Student: The target is a DUF4939 domain-containing protein from Cyprinoidei: MARPASFSGEAALCSGFLLQCSLYLEMQPHLFVTDRAKVSFIISLLSGRALQWAEALWTAQSPQIHSLEGFVKHFREVFGQSTTE

The starting antibody Fv is: VH: EVQLVESGGGVVQPGRSLRLSCAASEFTFSDYNMHWVRQAPGKGLEWVALIFFDGDKKYYADSVKGRFTISRDNSKNTLYLQMNSLRAEDTAVYYCARLVYYSPDYEEDRDVWGQGTTVTVSS VL: EIVMTQSPAFMSATPGDKVNISCKASQDVLHLVNWYQQKPGEAAIFIIQESKILLPGISPRFSGSGYGTDFTLTINNIESEDAAYYFCLQIFSSPWTFGGGTKVEIK

Predicted starting complex, target first:
């Protein structure tokens, strides 16, 4: 399966990016055994504003980087189509 | 209740060293990144340093880099700040802080600040 | 390092007023600005995360807004217990930097 394309923070692309990441992770469970490994993989695909956010999250609150479910939910809150004016 | 208690402050001459301690209680200390924040008399807050929960990564304000060392002993629930080559501008109240990145899914996490310990650097 | 400029440095308010405190970043920090309240002789209290998220247990009279470089903390129906210093903090990059603070007094 092809590696997902990088994500730089465009809200219209958020759901598709996360879906591609989810499918890629599911196809290779032996490489991504822990949530930390899965979260690290997603971060490795980030660029621009999305990468800047992930670096801040990593620095500010490391316990949340250990949960794929929590990370993805927060990711959607920041970059998804929720909460605009 | 979650508590942080700083100690080790005092009056010292420029160029000397001090080591601050912060005793943590009522939470799992080893799960959290920890910070030092200081406040000079009559001035605002200044972030000083950060250490990751496992002690692996450390970050410093430019004003203290190379002179201060943050460390932790998770077996003793204690955070430290070694302050070398102290200068008059380091005079401040030093706060130990657990600064968390709040998420609605992890609502149990809140910021916690100590009461502070005073460091005075003067001739 | 990123400079956070708060205004005003000092203000006086009457109970019931709506108060706005401004915080301006020297560069784009996304929404990554936190707000703190510090009463005299006490440690600071975390009140607003990421520009607008109200922390649990903090009065709903507090709210925040902003993105990029311009941020505002708003206190509706200000009460005497809100007399304090208020600080913004950018957490976009190290070193983290506080604004200079805004002292709010209640008449």
């Amino acid at each position: 399966m092809a590696r997902p394309a990088s994500f730089s923070g465009e809200a219209a692309l958020c759901s598709g990016f996360l879906l591609q990441c989810s499918l890629y992770l599911e196809m290779q469970p032996h490489l991504f055994v822990t949530d930390r490994a899965k979260v690290s993989f997603i971060i490795s695909l980030l660029s621009g504003r999305a990468l800047q956010w992930a670096e801040a999250l990593w620095t500010a609150q490391s316990p949340q980087i250990h949960s794929l479910e929590g990370f993805v939910k927060h990711f959607r809150e920041v970059f998804g189509q929720s909460t605009t004016e | 209740e979650v508590q942080l208690v700083e100690s080790g402050g005092g009056v010292v001459q420029p160029g000397r060293s001090l080591r601050l301690s912060c005793a943590a209680s009522e939470f799992t200390f080893s799960d959290y990144n920890m910070h030092w924040v200081r406040q000079a008399p009559g001035k605002g807050l200044e972030w000083v340093a950060l250490i990751f929960f496992d002690g692996d990564k450390k970050y410093y304000a430019d004003s203290v880099k190379g002179r201060f060392t943050i460390s932790r002993d998770n077996s003793k629930n204690t955070l430290y700040l070694q302050m070398n080559s102290l200068r008059a501008e380091d005079t401040a109240v030093y706060y130990c802080a657990r600064l968390v990145y709040y998420s609605p899914d992890y609502e149990e996490d809140r910021d916690v600040w100590g009461q502070g310990t005073t460091v005075t650097v003067s001739s | 390092e990123i400079v956070m400029t708060q205004s005003p440095a000092f203000m006086s308010a009457t109970p019931g007023d709506k108060v706005n405190i401004s915080c301006k970043a020297s560069q784009d920090v996304l929404h990554l600005v936190n707000w703190y309240q510090q009463k005299p002789g006490e440690a600071a209290i975390f009140i607003i995360q990421e520009s607008k998220i109200l922390l649990p247990g903090i009065s709903p009279r507090f709210s925040g807004s902003g993105y990029g470089t311009d941020f505002t903390l708003t206190i509706n129906n200000i009460e005497s217990e809100d007399a304090a210093y208020y600080f913004c903090l950018q957490i976009f990059s190290s070193p983290w930097t506080f604004g200079g603070g805004t002292k709010v007094e209640i008449k």

Tutor: All structures and binding outcomes here are computed predictions, not laboratory measurements.

Student: Numbering sequentially along each chain, take light L32I/K52N. Light L32 grazes target W53 and A56, while light K52 has no stable contact. True or false: variant and parent bind about equally?

Tutor: False; predicted binding is worse. No reliable pose emerges to show why, and the starting design remains the parent sequence.

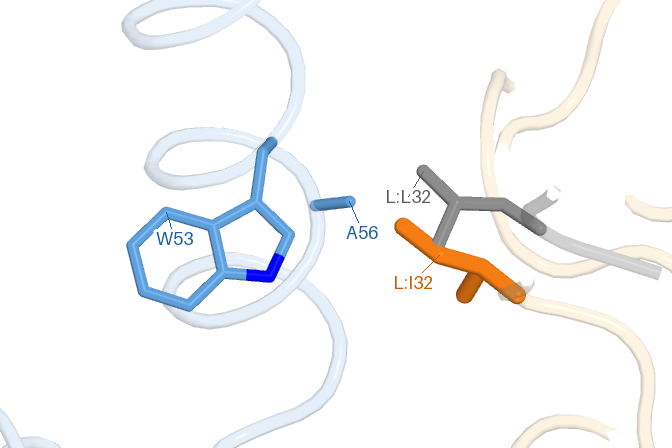
Light L32I is shown near target W53 and A56, with the old side chain gray, the new one orange and target residues blue. Dashes in these pictures mark polar contacts in a single prediction; some don't hold up in repeat predictions, and the text doesn't count them.

Student: In heavy N33S/F53S/K57R, only N33 starts with a lasting contact, a hydrogen bond to the target's T59 backbone. Is binding up, down or flat?

Tutor: Down, by prediction, with the pose uncertain. Serine may be too short for that bond, though the other mutations could contribute.

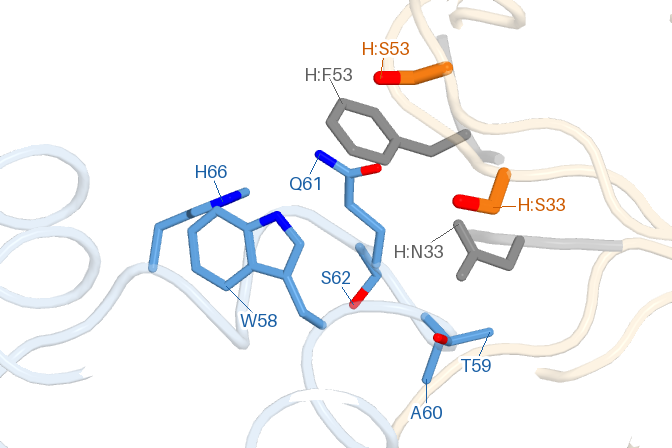
Heavy N33S/F53S is shown with target W58, T59 and Q61.

Student: Heavy F52 rests against target W58 and T59, heavy Y106 contacts target Q64 and S67, and light F92 meets target Q52. Tag heavy F52Y/Y106K with light F92E: better, worse or tie?

Tutor: Worse, as modelled. The pose is unresolved, but exchanging two contacting rings for charged groups plausibly sacrifices packing.

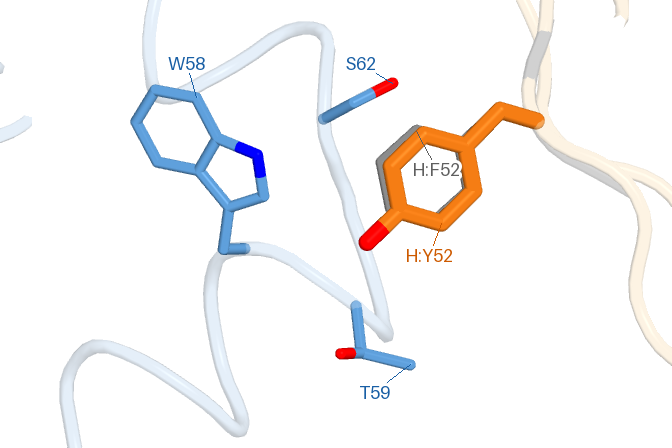
Heavy F52Y is laid onto the parent's pose beside target W58, T59 and S62.

Student: Heavy N33 bonds to target T59, and heavy S103 brushes target Q64. Would you expect heavy N33Q/S103N to help?

Tutor: No, it is expected to hinder engagement. No dependable pose appears; glutamine keeps the amide, but its extra length may misplace it.

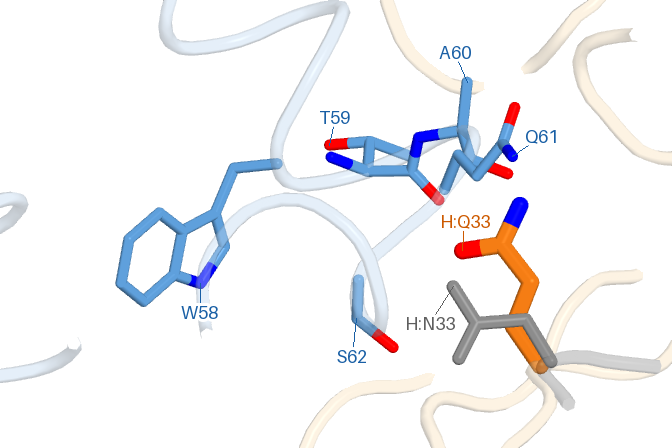
Heavy N33Q is overlaid on the parent's pose near target T59, A60 and Q61.

Student: Heavy N33R/S103Y with light F92Q changes the residues meeting target T59, Q64 and Q52. Would it hurt the grip?

Tutor: Yes, predicted binding weakens, again without a clear pose. Heavy 33 may need asparagine's particular reach, though no variant isolates it. The parent sequence stands.

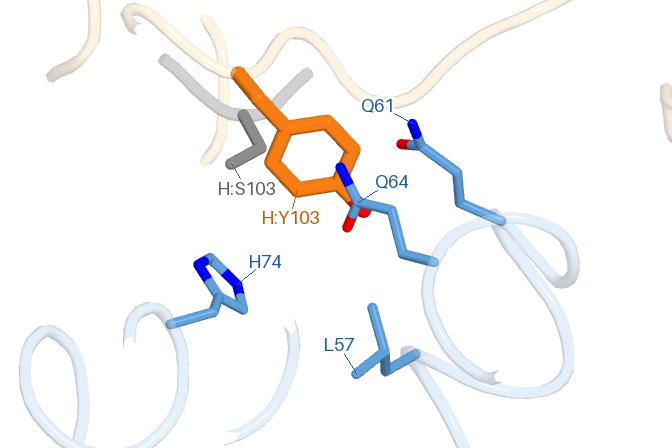
Heavy S103Y is laid onto the parent's pose near target Q61, Q64 and H74.

Student: Take heavy D109N with light L30F/S94K. Only light L30 has consistent contacts, against target R49 and W53. I claim binding stays about equal. True or false?

Tutor: False; it is predicted to bind far better and becomes the parent sequence. Light F30 keeps those partners and adds target V78 and F79. Light K94 touches and hydrogen-bonds to target T59, while heavy N109 grazes target Q61. Heavy Y101 gains a backbone bond with target A60, though some packing elsewhere is lost. The phenyl ring probably covers the hydrophobic patch better, but the mutations share the credit.

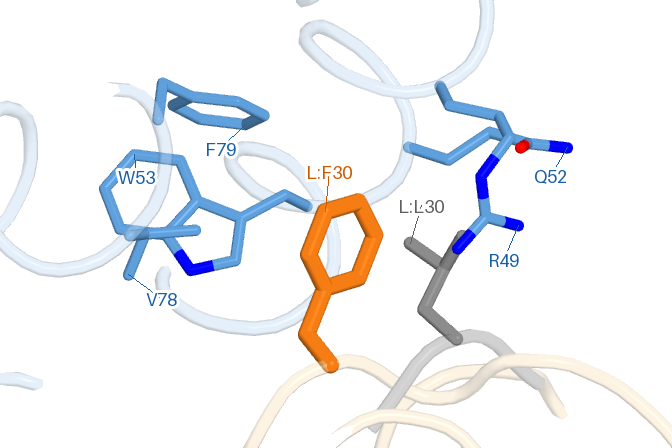
Light L30F is shown with target R49, W53, V78 and F79.

Student: Heavy Y101 now lies against target L57, A60 and S62, and light F92 against target Q52. Up, down or flat after heavy Y101N with light F92L?

Tutor: Up in the prediction, so both carry forward. Heavy N101 leaves target L57 but keeps the backbone bond and the other packing, and light L92 still meets target Q52. Neither ring seems necessary.

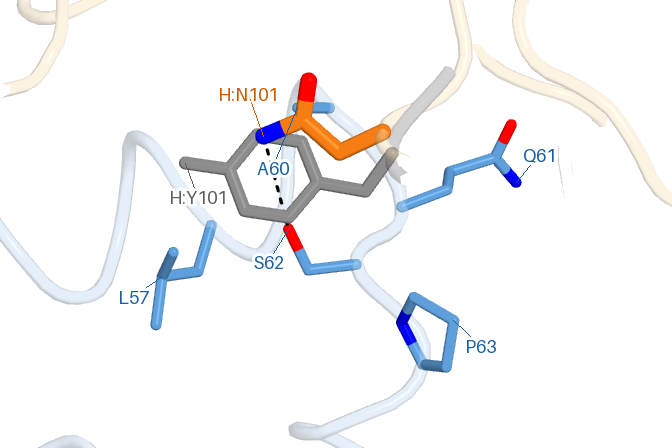
Heavy Y101N is shown with target L57, A60 and S62.

Student: Heavy N101 holds target A60 and S62, light F30 covers the hydrophobic patch, and light H31 has no stable partner. Is heavy N101F with light F30L/H31Q better, worse or a tie?

Tutor: Worse, as computed, and the pose moves. Heavy F101 meets target L57 but loses the backbone bond. Light L30 reaches only target R49 and Q52, while light Q31 skims target W53 and V78. New contacts elsewhere apparently cannot compensate.

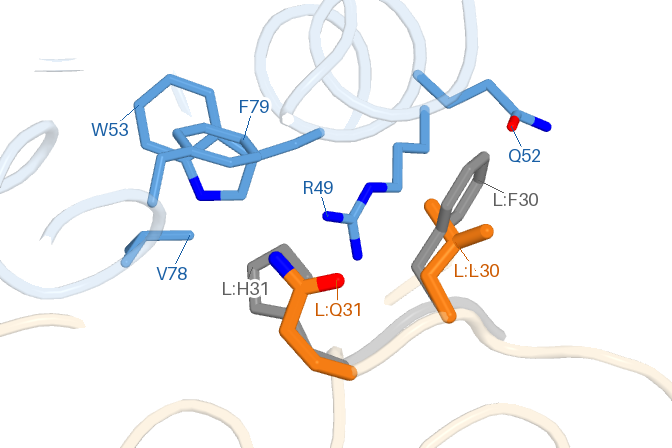
Light F30L/H31Q is shown near target R49, W53 and V78, with the old binder laid onto the new pose.

Student: Heavy L99I/V100Y/Y102V replaces residues that only brush target A60, Q61 and P63. Should it help engagement?

Tutor: No, predicted binding falls sharply. Heavy V102 gains target Q61 and H74, but heavy I99 loses touch and heavy Y100 adds nothing. Heavy N101 loses its bond to target A60, and heavy S103 leaves target P63, suggesting that the replaced residues help shape CDR-H3.

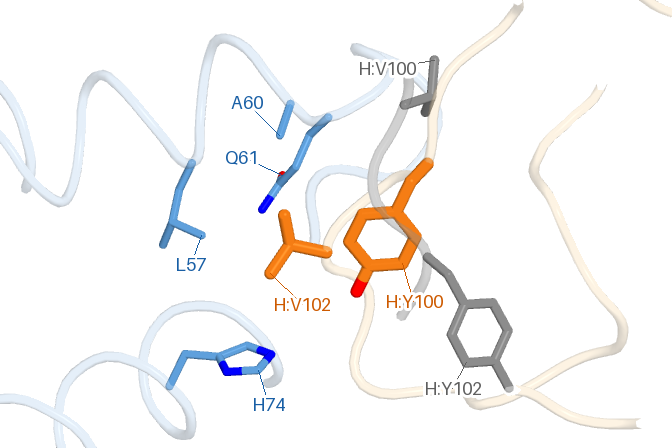
Heavy V100Y/Y102V is shown with target A60, Q61 and H74.

Student: Heavy N109 skims target P63, and light W96 presses against target T59 and A60. Would heavy N109Y with light W96V hurt the grip?

Tutor: Yes, severely, in the model. Neither new residue holds a contact. Valine probably cannot span the space that tryptophan's broad ring fills, though the tyrosine may also cost something.

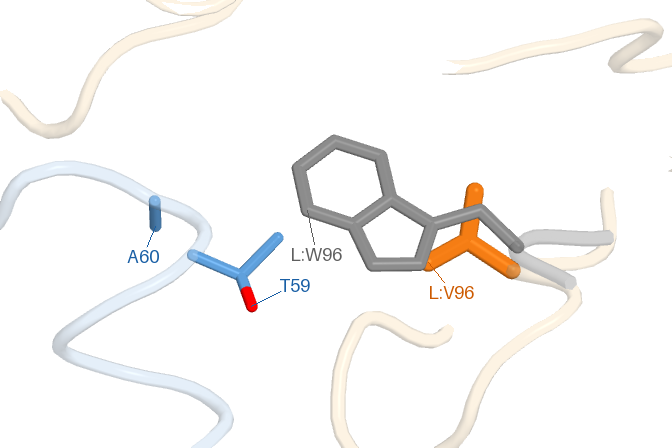
Light W96V is shown with target T59 and A60.

Student: Heavy D31's backbone bonds to target Q61, light F30 covers its patch, and light L92 meets target Q52. True or false: heavy D31N with light F30W/L92R binds about as well as the parent sequence?

Tutor: False; predicted binding is much worse. The binder repositions, with heavy N31 on target I65, light W30 on target Q52 and light R92 unengaged. Light D28 loses its salt bridge to target R49. Tryptophan may be too bulky, and the new arginine may repel target R49.

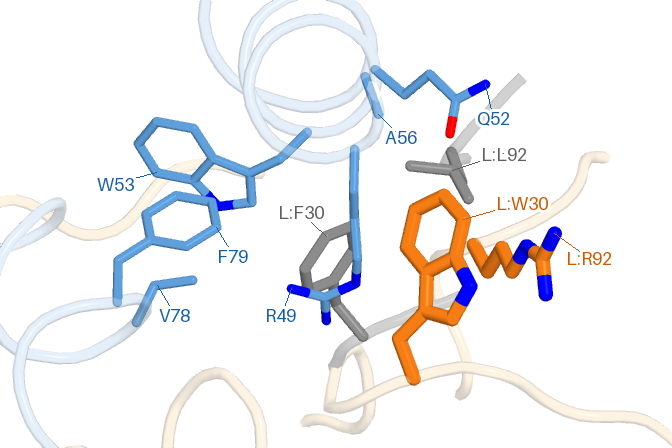
Light F30W/L92R is shown with target R49, Q52 and W53.

Student: Heavy V100 lightly touches target A60 and Q61, as light E50 does target L57, S62 and H74. Up, down or flat after heavy V100F with light E50N?

Tutor: Down, as modelled. Heavy F100 settles against target Q61, while light N50 loses contact. These small changes do not clearly explain the decline.

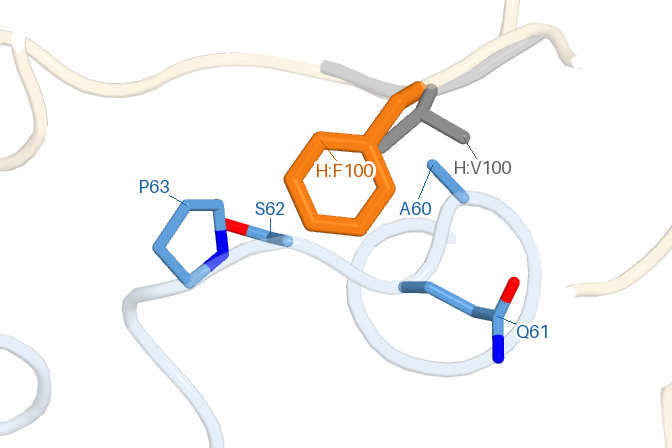
Heavy V100F is shown with target A60, Q61 and S62.

Student: Heavy N33 now bonds to target T59 and Q61, and heavy N101 to target A60. How would you tag heavy N33S/N101F: better, worse or tie?

Tutor: Worse, by a wide predicted margin. Heavy S33 merely grazes its partners, and heavy F101 touches target L57 and A60 without the backbone bond. Heavy D31 also loses its bond to target Q61. Dismantling this hydrogen-bond network is the likely cost.

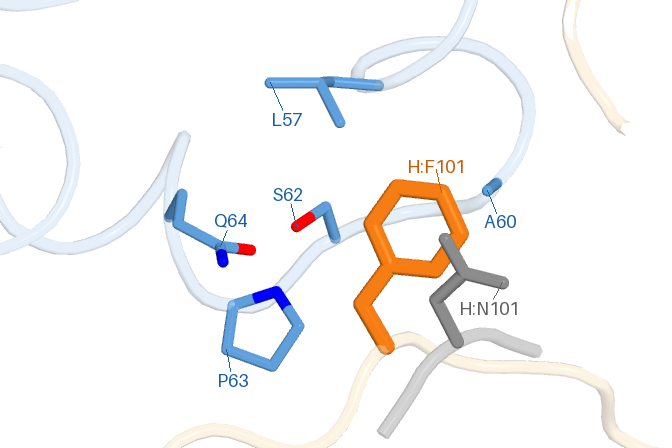
Heavy N101F is shown with target L57, A60 and S62.

Student: Heavy Y106 now rests on target P63, and light L92 on target Q52. Would you expect heavy Y106T with light L92T to help?

Tutor: No, it is predicted to hinder binding greatly. Light T92 keeps its partner, but heavy T106 loses contact and heavy N101 loses its backbone bond. The tyrosine ring against proline may help steady CDR-H3.

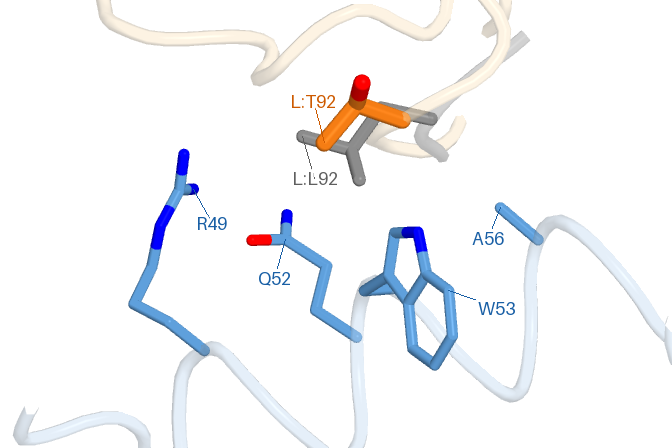
Light L92T is shown with target R49, Q52 and W53.

Student: In the parent sequence, heavy N101 still holds target A60 and S62, while light H31 lacks a partner. Would heavy N101L with light H31Y hurt the grip?

Tutor: No, predicted binding improves, making this the parent sequence. Heavy L101 keeps the packing and the backbone bond, which needs no polar side chain. Light Y31 hydrogen-bonds to target W53 and H74 and lies against target H74 and V78, while heavy Y106 adds target H66. Tyrosine's ring and hydroxyl plausibly suit this partly polar surface, though leucine may contribute too.

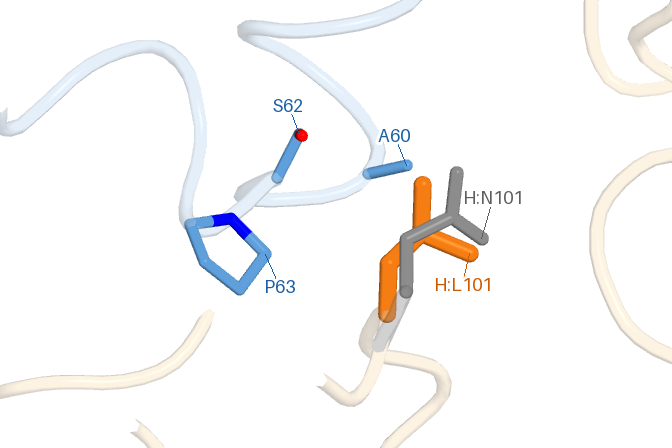
Heavy N101L is shown with target A60, S62 and P63.

Student: Heavy L50 grazes target T59, heavy N109 skims target Q61 and P63, and light F30 covers its patch. True or false: heavy L50R/N109G with light F30T leaves binding about equal?

Tutor: False; computed binding is far worse, with no trustworthy pose. Threonine probably leaves the patch uncovered, and arginine's charge or glycine's flexibility could add to the damage.

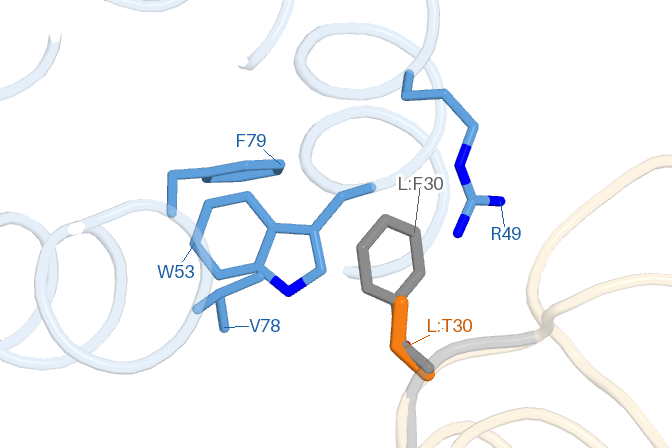
Light F30T is laid onto the parent's pose near target R49, W53, V78 and F79.

Student: Heavy L50M with light F30L alters the same slight contact with target T59 and the ring on the patch. Up, down or flat?

Tutor: Steeply down, by prediction, and the pose is unsettled. Both stay hydrophobic, so shape probably matters. Leucine at light 30 misses target V78 and F79 in earlier poses, although methionine's effect cannot be separated.

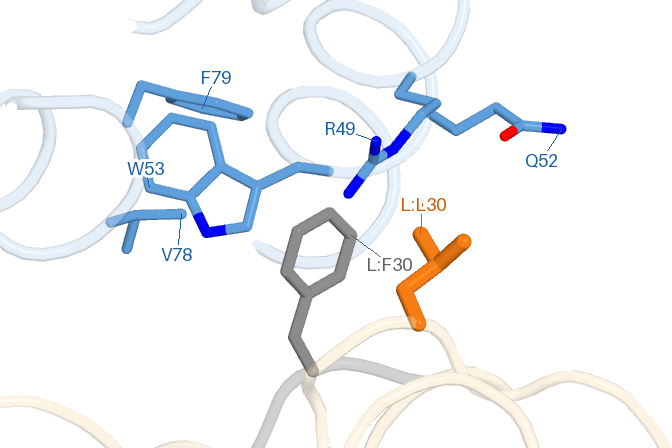
Light F30L is shown with target R49, W53, V78 and F79.

Student: Which design comes out best overall?

Tutor: The one carrying heavy Y101L/D109N and light L30F/H31Y/F92L/S94K. It has a confidently modelled interface and is predicted to bind far better than the start: VH: EVQLVESGGGVVQPGRSLRLSCAASEFTFSDYNMHWVRQAPGKGLEWVALIFFDGDKKYYADSVKGRFTISRDNSKNTLYLQMNSLRAEDTAVYYCARLVLYSPDYEENRDVWGQGTTVTVSS VL: EIVMTQSPAFMSATPGDKVNISCKASQDVFYLVNWYQQKPGEAAIFIIQESKILLPGISPRFSGSGYGTDFTLTINNIESEDAAYYFCLQILSKPWTFGGGTKVEIK

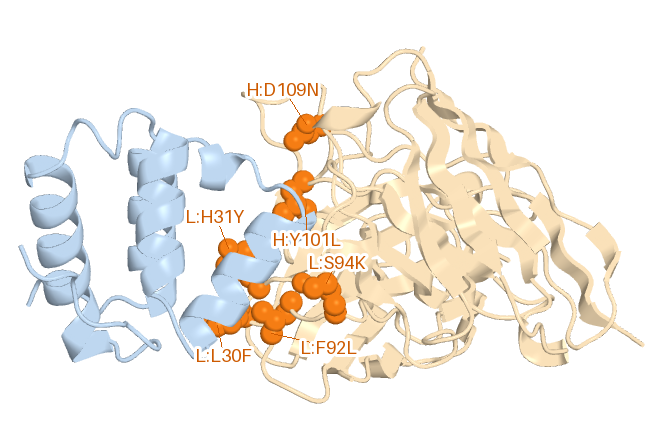
The whole final complex shows the target in pale blue, the binder in pale orange and side chains that differ from the start as orange spheres.

Student: What does this target want from a binder?

Tutor: On the target's helices, the predictions favor phenylalanine at light 30 against target R49, W53, V78 and F79, with a hydrogen-bonding tyrosine at light 31. Acidic light D28 pairs with target R49, and leucine suffices at light 92. Light K94 donates a hydrogen bond to target T59, while light W96 and heavy F52 supply aromatic packing there.

Along target T59 to P63, they favor hydrogen bonds from heavy N33 and the backbones of heavy 31 and 101, with leucine or asparagine at heavy 101 and tyrosine at heavy 106.

They disfavor variants that shrink or enlarge light F30, replace heavy N33, put phenylalanine at heavy 101 or charge at light 92, remove the rings of light W96 or heavy Y106, or remodel the lightly contacting heavy 99, 100 and 102. Every variant combines mutations, so each preference remains an inference.